# Nanobody designs against a DUF6922 domain-containing protein

The target, a DUF6922 domain-containing protein from Candidatus Gottesmanbacteria: MENAKLPTSLPREFYRYFWDVNAEKLNPAEHPKYVINRLMNIGNVPSIRWMRQSFSQELIVETVKTVRDFSSTTAMFWAHFYHIPREEVTCMQEPYLSMRRKFWHD

The starting nanobody, numbered sequentially like the target: QVQLQESGGGLVQAGGSLRLSCAASGRTSSLYSMGWFRQAPGKEREFVATVRLNYGLTVYADFVKGRFTLSRDNAKNMVYLQMNSLKPEDTAVYYCGASNSRRIGRRVRGYNYWGQGTQVTVSS

Predicted structure:
């Protein structure tokens, strides 16, 4: 996958995943980790494919490592997929791991 | 538990500025979002501005139109609302809200920690 210029708008078919903002005005180039995180948590196959085509693997891996806004199942899946050591993934460490077990829907 | 304390409200002439502050204490590491809401007499509490704490992503209500700026000081667990070009219709009690839900957005309904509010009154 070649690292193309970052997208500056979301495809319309993915707006539904971004209900907490005005998806039409969202610029993925300004907040790439937010977009990557959201699609990794709740996106469909086409949105995941678009994500992987639109952002570098380095940026995607950095998102998995550093963003704490993942379900534990989602974090475990993507860490395994990208071969990221568990100890390098923030949301798989305490206290976040303990908080996940208490609030199993988040 | 999380406690929120607002300050910085007051009386100001139209066209003037105020800076609201919100101090968060307690289990602040559990929070995903913080922001400002307002309630005028006889009206429902409405969204003004929020920030997603993980990303620094700020979202403003349409009526703000660039007049207000939300910022934060993570070291002090503080969130600020700089309000410029104030209009009489901005008169309201301003509330700091916070949420520990990853799915929260611009809706009042998802915010489960609130301060007591600070009055902003804009006169001509």
């Amino acid at each position: 996958m070649e690292n193309a210029k970052l997208p500056t708008s979301l495809p319309r078919e993915f707006y539904r995943y971004f209900w907490d903002v005005n998806a039409e005005k969202l610029n993925p180039a300004e907040h790439p980790k937010y977009v990557i995180n959201r699609l990794m948590n709740i996106g469909n196959v086409p949105s995941i494919r678009w994500m992987r085509q639109s952002f570098s693997q380095e940026l995607i891996v950095e998102t998995v490592k550093t963003v704490r806004d993942f379900s534990s199942t989602t974090a475990m899946f993507w860490a395994h997929f990208y071969h990221i050591p568990r100890e390098e993934v923030t949301c798989m460490q305490e206290p976040y791991l303990s908080m996940r077990r208490k609030f199993w829907h988040d | 538990q999380v406690q929120l304390q607002e300050s910085g409200g007051g009386l100001v002439q139209a066209g003037g500025s105020l800076r609201l502050s919100c101090a968060a204490s307690g289990r602040t590491s559990s929070l995903y979002s913080m922001g400002w809401f307002r309630q005028a007499p006889g009206k429902e509490r409405e969204f003004v501005a929020t920030v997603r704490l993980n990303y620094g992503l700020t979202v403003y209500a349409d009526f703000v139109k660039g007049r207000f700026t939300l910022s934060r000081d993570n070291a002090k667990n503080m969130v600020y609302l700089q309000m410029n070009s104030l209009k009489p219709e901005d008169t309201a009690v301003y509330y700091c809200g916070a949420s520990n839900s990853r799915r929260i957005g611009r809706r009042v309904r998802g915010y489960n920690y609130w301060g007591q509010g600070t009055q902003v009154t804009v006169s001509s």

All structures and binding changes described here are computational predictions, not experimental observations.

## Design 1

Consider L57Q in the binder's CDR2, where leucine rests against target H31 and Y34. Does it raise, lower, or preserve predicted binding?

It lowers it sharply, and no reliable pose emerges. Polar glutamine probably covers these rings less well than leucine.

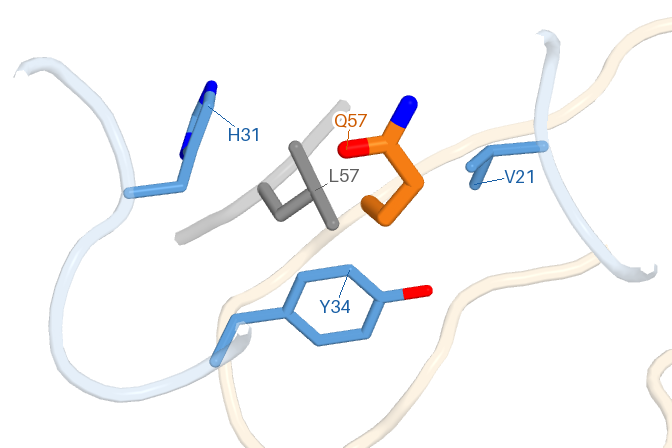
L57Q beside target V21, H31 and Y34, with the old side chain gray, the new one orange and target residues blue. Throughout, dashed lines are the polar contacts of just the one model drawn; some don't hold up in repeat predictions, and the text doesn't count them.

## Design 2

The binder's N54, in CDR2, touches and hydrogen-bonds to target R68. Is N54D predicted to make the binder stickier?

Yes, it is predicted to be stickier. Aspartate forms a salt bridge with R68, apparently gaining charge attraction at almost the same size. This design becomes the incumbent.

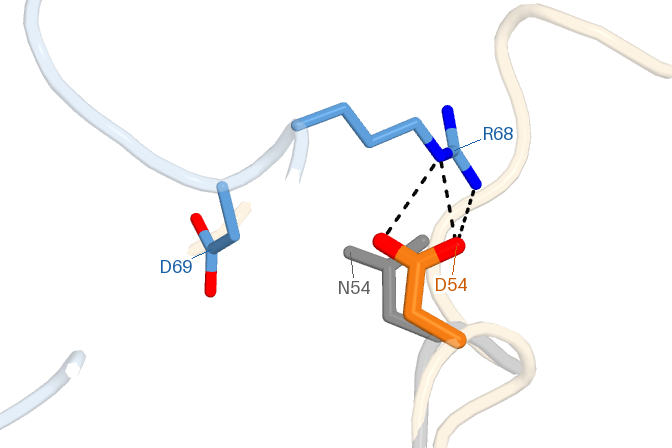
N54D with target R68 and D69.

## Design 3

In the binder's CDR1, R27 lies near the similarly charged target K102. Classify predicted binding after R27K as increased, decreased, or unchanged.

Decreased. Lysine makes no lasting contact. Elsewhere, binder V59 leaves target V21, while binder R102 gains a hydrogen bond to the target's F70 backbone. These shifts do not clearly explain the loss.

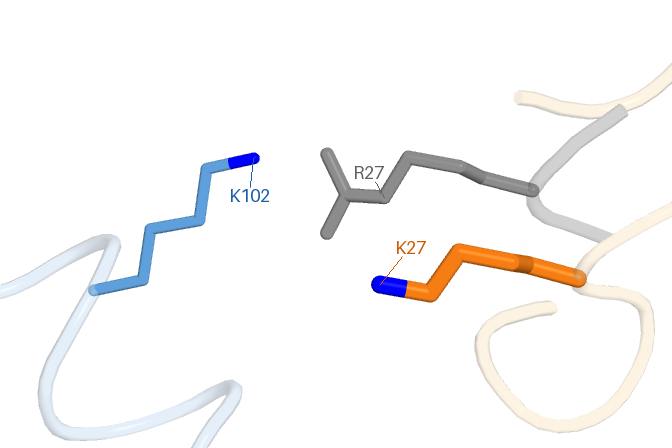
R27K with target K102.

## Design 4

Binder R27 neighbors target K102, and binder L57 lies against target H31 and Y34. Would R27Y+L57E be expected to bind less well than the incumbent?

Yes, far weaker binding is predicted. The complex cannot be placed with confidence. A charge on the aromatic patch may be costly, though neither change is tested alone.

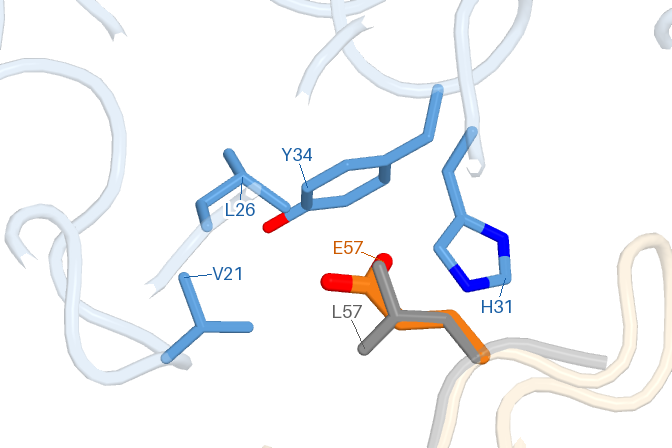
L57E, overlaid on the earlier pose, with target V21, L26, H31 and Y34.

## Design 5

Does L57T, replacing the binder leucine that contacts target H31 and Y34, bring about stronger predicted binding?

No, it weakens greatly, with no dependable pose. Threonine is shorter and more polar. Together with glutamine and glutamate, it suggests that this spot needs hydrophobic bulk.

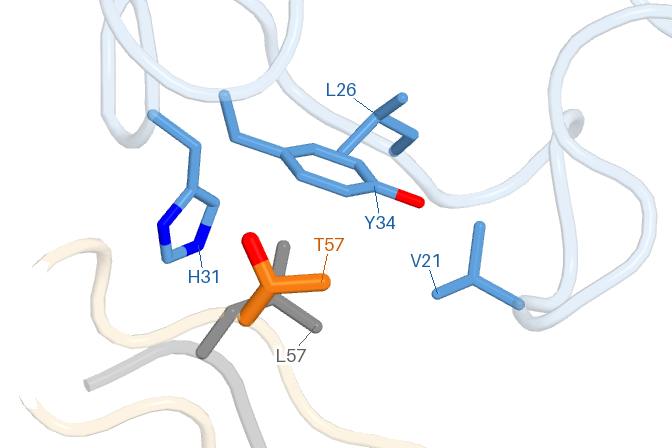
L57T with target V21, L26, H31 and Y34.

## Design 6

Binder D54 pairs with target R68, and G105 in CDR3 grazes target D20. Does D54V+G105I leave predicted binding unchanged?

No, it goes far down, and the pose becomes uncertain. Valine cannot form the salt bridge, and isoleucine may crowd the loop. Either could be responsible.

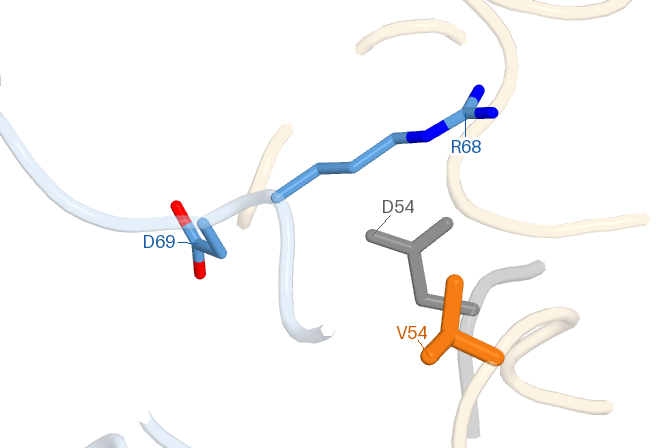
D54V with target R68 and D69.

## Design 7

Consider S29Y+R103Y. Binder S29, in CDR1, hydrogen-bonds through its backbone to target R68, while R103, in CDR3, leans on target W19. Does the pair raise, lower, or preserve predicted binding?

It raises it, and both changes enter the incumbent. Y29 keeps the backbone bond and reaches the target's helical P95 and M99. Y103 packs against target W19 and R38 and adds a backbone hydrogen bond to W19, while binder R106 bonds to the target's V21 backbone. Both rings plausibly bury more surface, but their contributions cannot be separated.

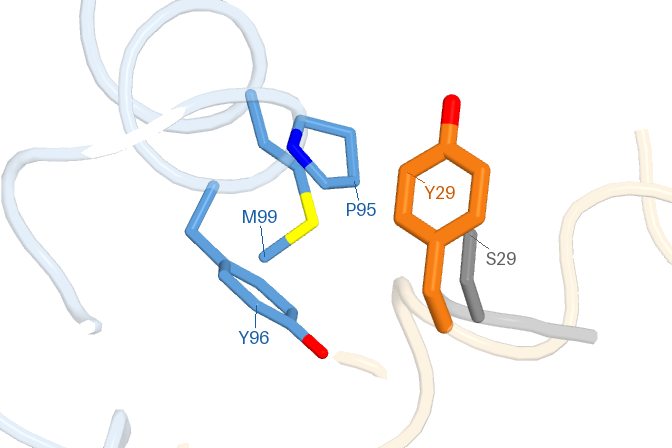
S29Y with target P95, Y96 and M99.

## Design 8

In CDR2, binder Y55 nestles among target K33, Y34, N37 and V67, hydrogen-bonding to N37 and D69. Is Y55I predicted to make the binder stickier?

No, it is predicted to be much less sticky. Isoleucine touches only Y34, and other losses include binder D54's salt bridge, although binder Y103 gains a hydrogen bond to target N41. A branched chain seems a poor substitute for the broad ring.

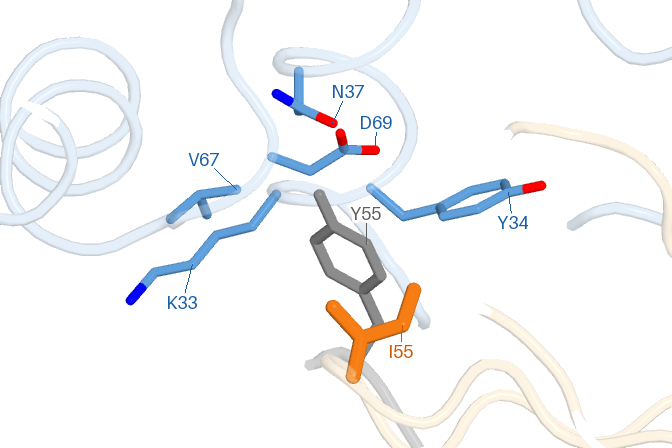
Y55I with target K33, Y34, N37, V67 and D69.

## Design 9

Binder Y103 contacts target W19 and R38, with a backbone hydrogen bond to W19. Classify predicted binding after Y103W as increased, decreased, or unchanged.

Essentially unchanged, so the incumbent stays. Tryptophan also reaches target N41 and I42 and hydrogen-bonds to D69, but the backbone bond to W19 disappears, as does binder R106's bond to target V21. Gains and losses may cancel.

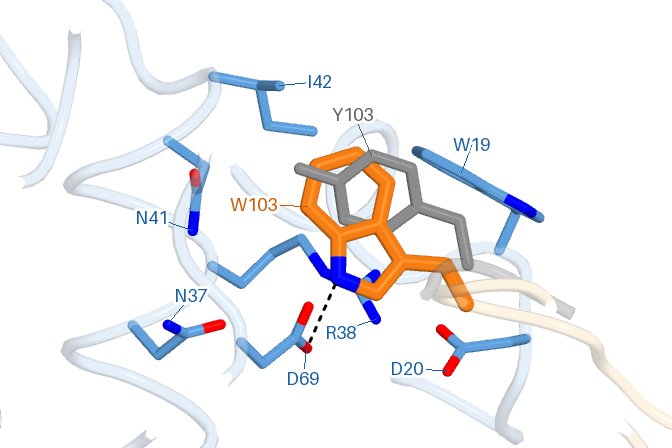
Y103W with target W19, D20, N37, R38, N41, I42 and D69.

## Design 10

Would Y55V, replacing the binder ring among target K33, Y34, N37 and V67, be expected to bind less well than the incumbent?

Yes, much weaker binding is predicted. Valine still touches K33, Y34 and V67, but loses N37 and the hydrogen bond to D69. As with isoleucine, hydrophobicity alone appears insufficient.

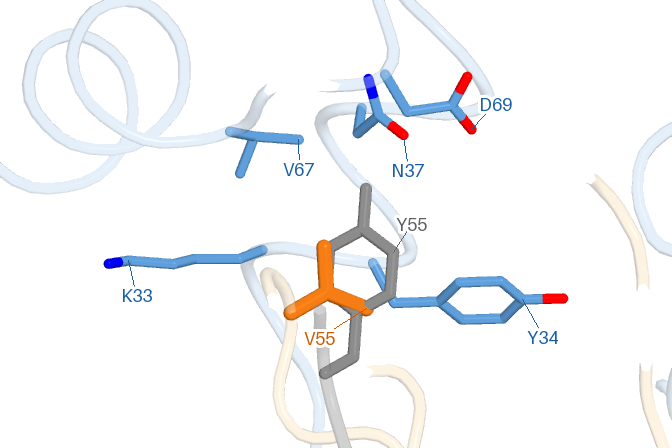
Y55V with target K33, Y34, N37, V67 and D69.

## Design 11

Binder Y32, in CDR1, lies against target R68, D69 and M99, while G56, in CDR2, brushes target H31. Does Y32P+G56Y bring about stronger predicted binding?

No, it falls steeply, leaving no trustworthy pose. Proline removes a contacting ring and constrains the backbone, while tyrosine may not fit in glycine's space. The cause could be either or both.

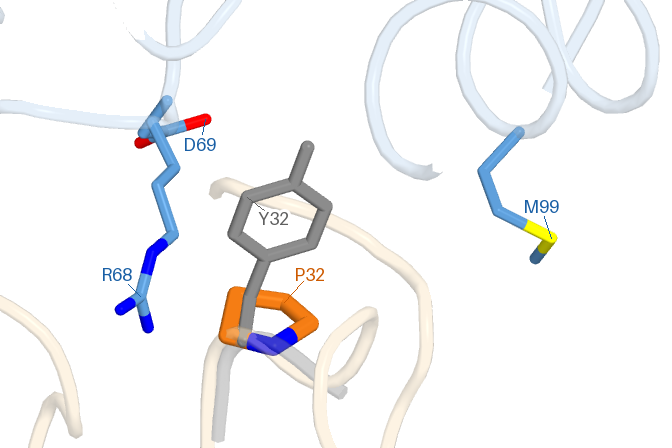
Y32P with target R68, D69 and M99.

## Design 12

Binder Y55 sits among target K33, Y34, N37 and V67, and binder R102, in CDR3, touches target D69. Does Y55K+R102H leave predicted binding unchanged?

No, it drops heavily, and no convincing arrangement is found. Losing the ring and putting a positive charge near K33 is a plausible cause, though histidine may contribute.

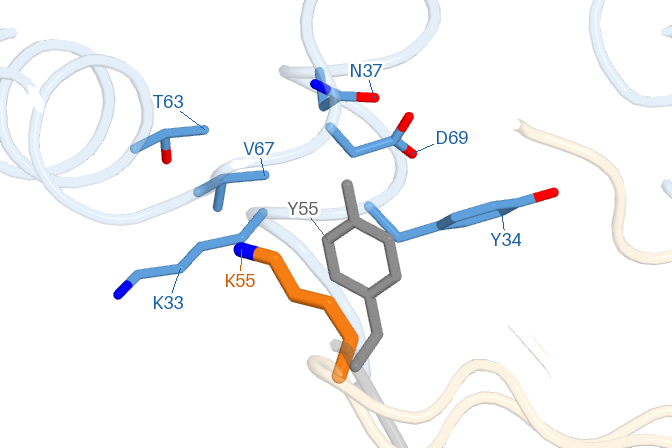
Y55K, overlaid on the earlier pose, with target K33, Y34, N37, T63, V67 and D69.

## Design 13

Consider R52L in CDR2. The binder's arginine forms salt bridges with target D20 and D69, but lies near the positive target R38. Does the change raise, lower, or preserve predicted binding?

It raises it greatly, giving a new incumbent. Leucine packs against target Y34, and CDR3 engages target D20: Y103 touches it, I104 makes a backbone hydrogen bond to it, and R106 switches from the V21 backbone to D20's. Binder S30 loses target M99. Relieving repulsion and freeing D20 for CDR3 apparently outweigh the lost salt bridges.

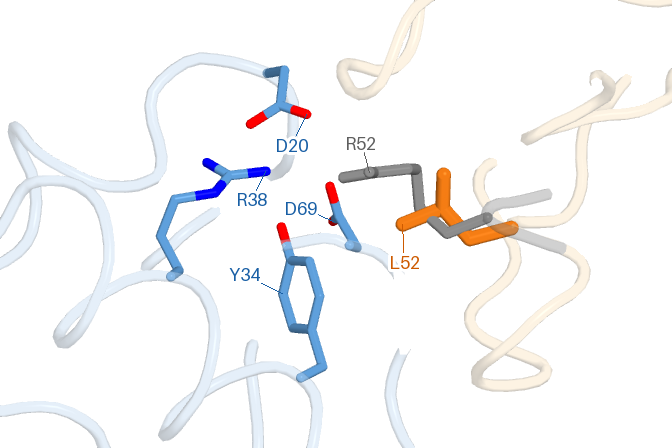
R52L with target D20, Y34, R38 and D69.

## Design 14

Binder R102 now forms a salt bridge with target D69. Is R102K predicted to make the binder stickier?

No, it is predicted to be about the same, and the incumbent stands. Lysine touches D69 without the salt bridge, suggesting that this pairing is not essential.

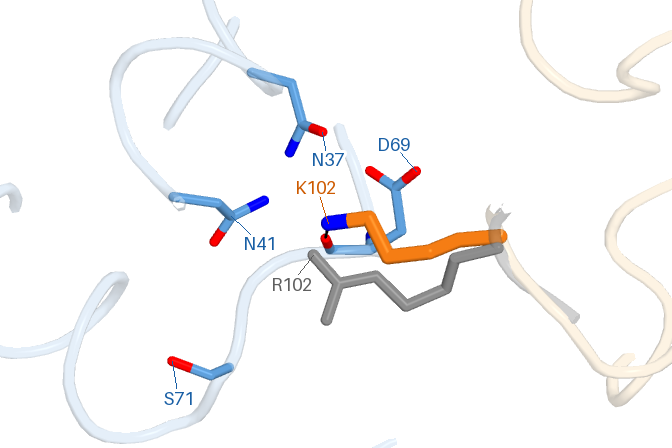
R102K with target N37, N41, D69 and S71.

## Design 15

Binder G56 skims target H31, and binder R106 hydrogen-bonds to the target's D20 backbone. Classify predicted binding after G56E+R106K as increased, decreased, or unchanged.

Decreased. Glutamate still only grazes H31, and lysine bonds to target N22 instead. Binder Y103 regains its backbone bond to target W19, but Y103 and I104 both lose D20, and binder Y32 loses target R68. The loosened hold on D20 may matter, though neither change is isolated.

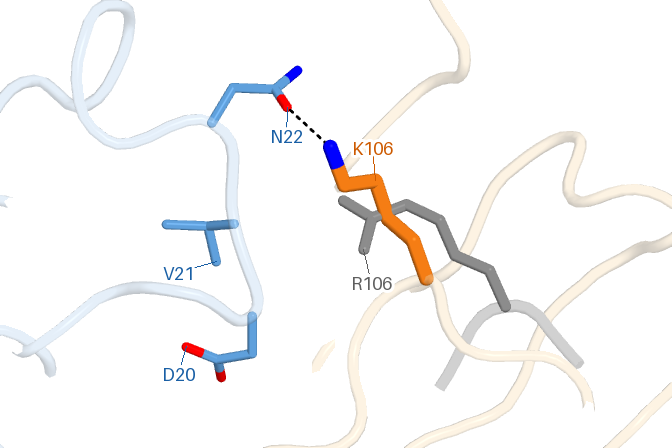
R106K with target D20, V21 and N22.

## Design 16

Binder L52 meets target Y34, and binder Y103 covers target W19, D20 and R38. Would L52D+Y103A be expected to bind less well than the incumbent?

Yes, far weaker binding is predicted. Neither new residue keeps a stable contact, and binder I104 and R106 lose their bonds to D20. Removing both packing groups together probably unseats CDR3.

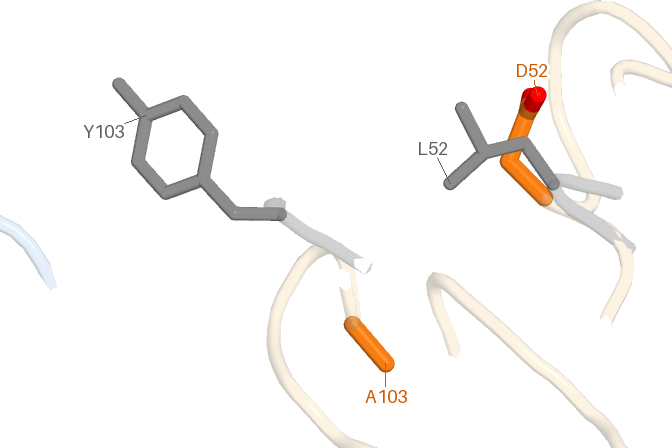
L52D+Y103A, with the old binder overlaid on the new pose and no target residue near enough to draw.

## Design 17

Binder Y55 packs among target K33, Y34, N37 and V67, hydrogen-bonding to N37 and, through its backbone, to H31. Does Y55F bring about stronger predicted binding?

No, it roughly matches the incumbent, which is kept. Phenylalanine preserves the packing and backbone bond but loses the bond to N37, while binder Y29 gains contact with target Y96. Given the isoleucine and valine results, the ring appears to matter more than its hydroxyl.

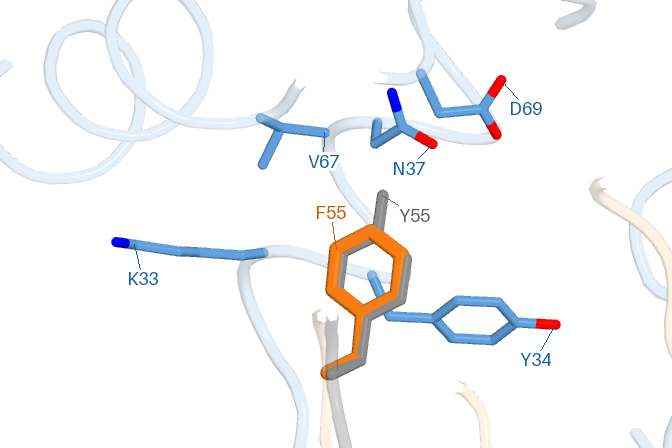
Y55F with target K33, Y34, N37, V67 and D69.

## Design 18

Does Y103D, replacing the binder ring against target W19, D20 and R38, leave predicted binding unchanged?

No, it goes down. Aspartate packs only against W19 and puts a negative charge near D20. Reduced coverage and repulsion probably both count.

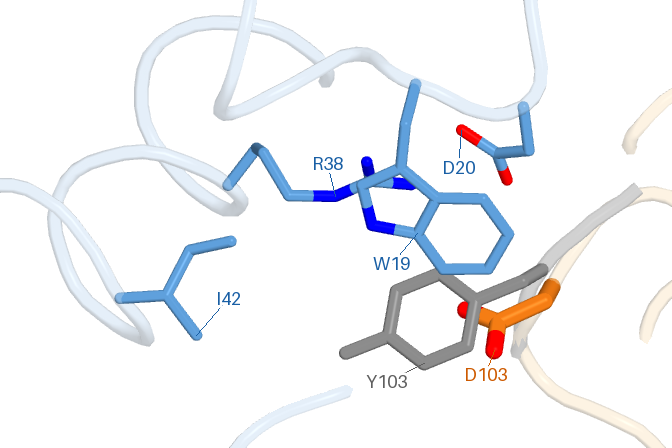
Y103D with target W19, D20, R38 and I42.

## Design 19

Consider L31D+Y32D in CDR1. Binder L31 makes a backbone hydrogen bond to target R68, and Y32 rests on R68 and D69. Does the pair raise, lower, or preserve predicted binding?

It lowers it drastically, with no well-defined pose. Although R68 is positive, the aspartates remove bulk and may repel D69. Their separate effects are unknown.

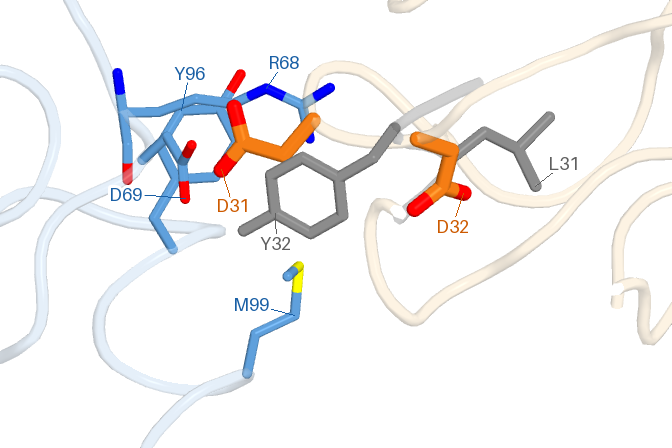
L31D+Y32D, overlaid on the earlier pose, with target R68, D69, Y96 and M99.

## What the predictions favor

The best overall is design 13, carrying S29Y+R52L+N54D+R103Y, with a confidently modelled interface and far better predicted binding than the start.

Its sequence: QVQLQESGGGLVQAGGSLRLSCAASGRTYSLYSMGWFRQAPGKEREFVATVLLDYGLTVYADFVKGRFTLSRDNAKNMVYLQMNSLKPEDTAVYYCGASNSRYIGRRVRGYNYWGQGTQVTVSS

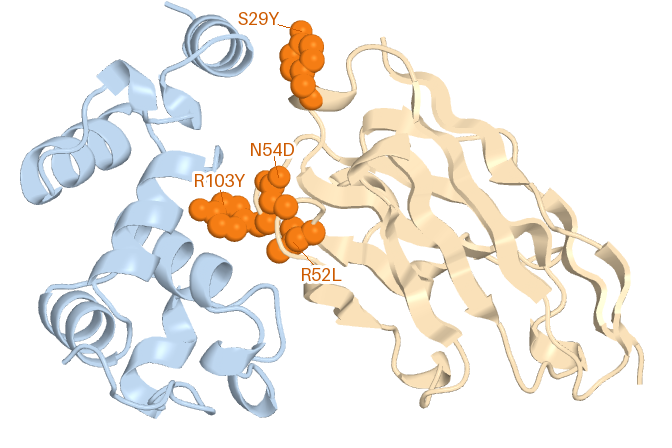
The final complex, with the target pale blue, the binder pale orange and side chains that differ from the start as orange spheres.

Around target Y34, the predictions favor hydrophobic packing from the binder's CDR2: leucines at 52 and 57, and an aromatic ring at 55, either tyrosine or phenylalanine. At target R68, they favor aspartate at binder 54, alongside backbone hydrogen bonds from binder 29 and 31 and packing from Y32. Binder Y29 extends the interface to target P95 and M99, though its benefit is seen only together with Y103.

Against target W19 and R38, tyrosine or tryptophan suits binder 103, while I104 and R106 hold target D20. Binder 102 accepts arginine or lysine.

The predictions disfavor polar residues at binder 57, branched aliphatic residues at 55, aspartate at 103, lysine at 27 and arginine at 52, despite its salt bridges. Replacing binder L31, Y32, G56 or G105 calls for caution, although those losses all come from paired changes.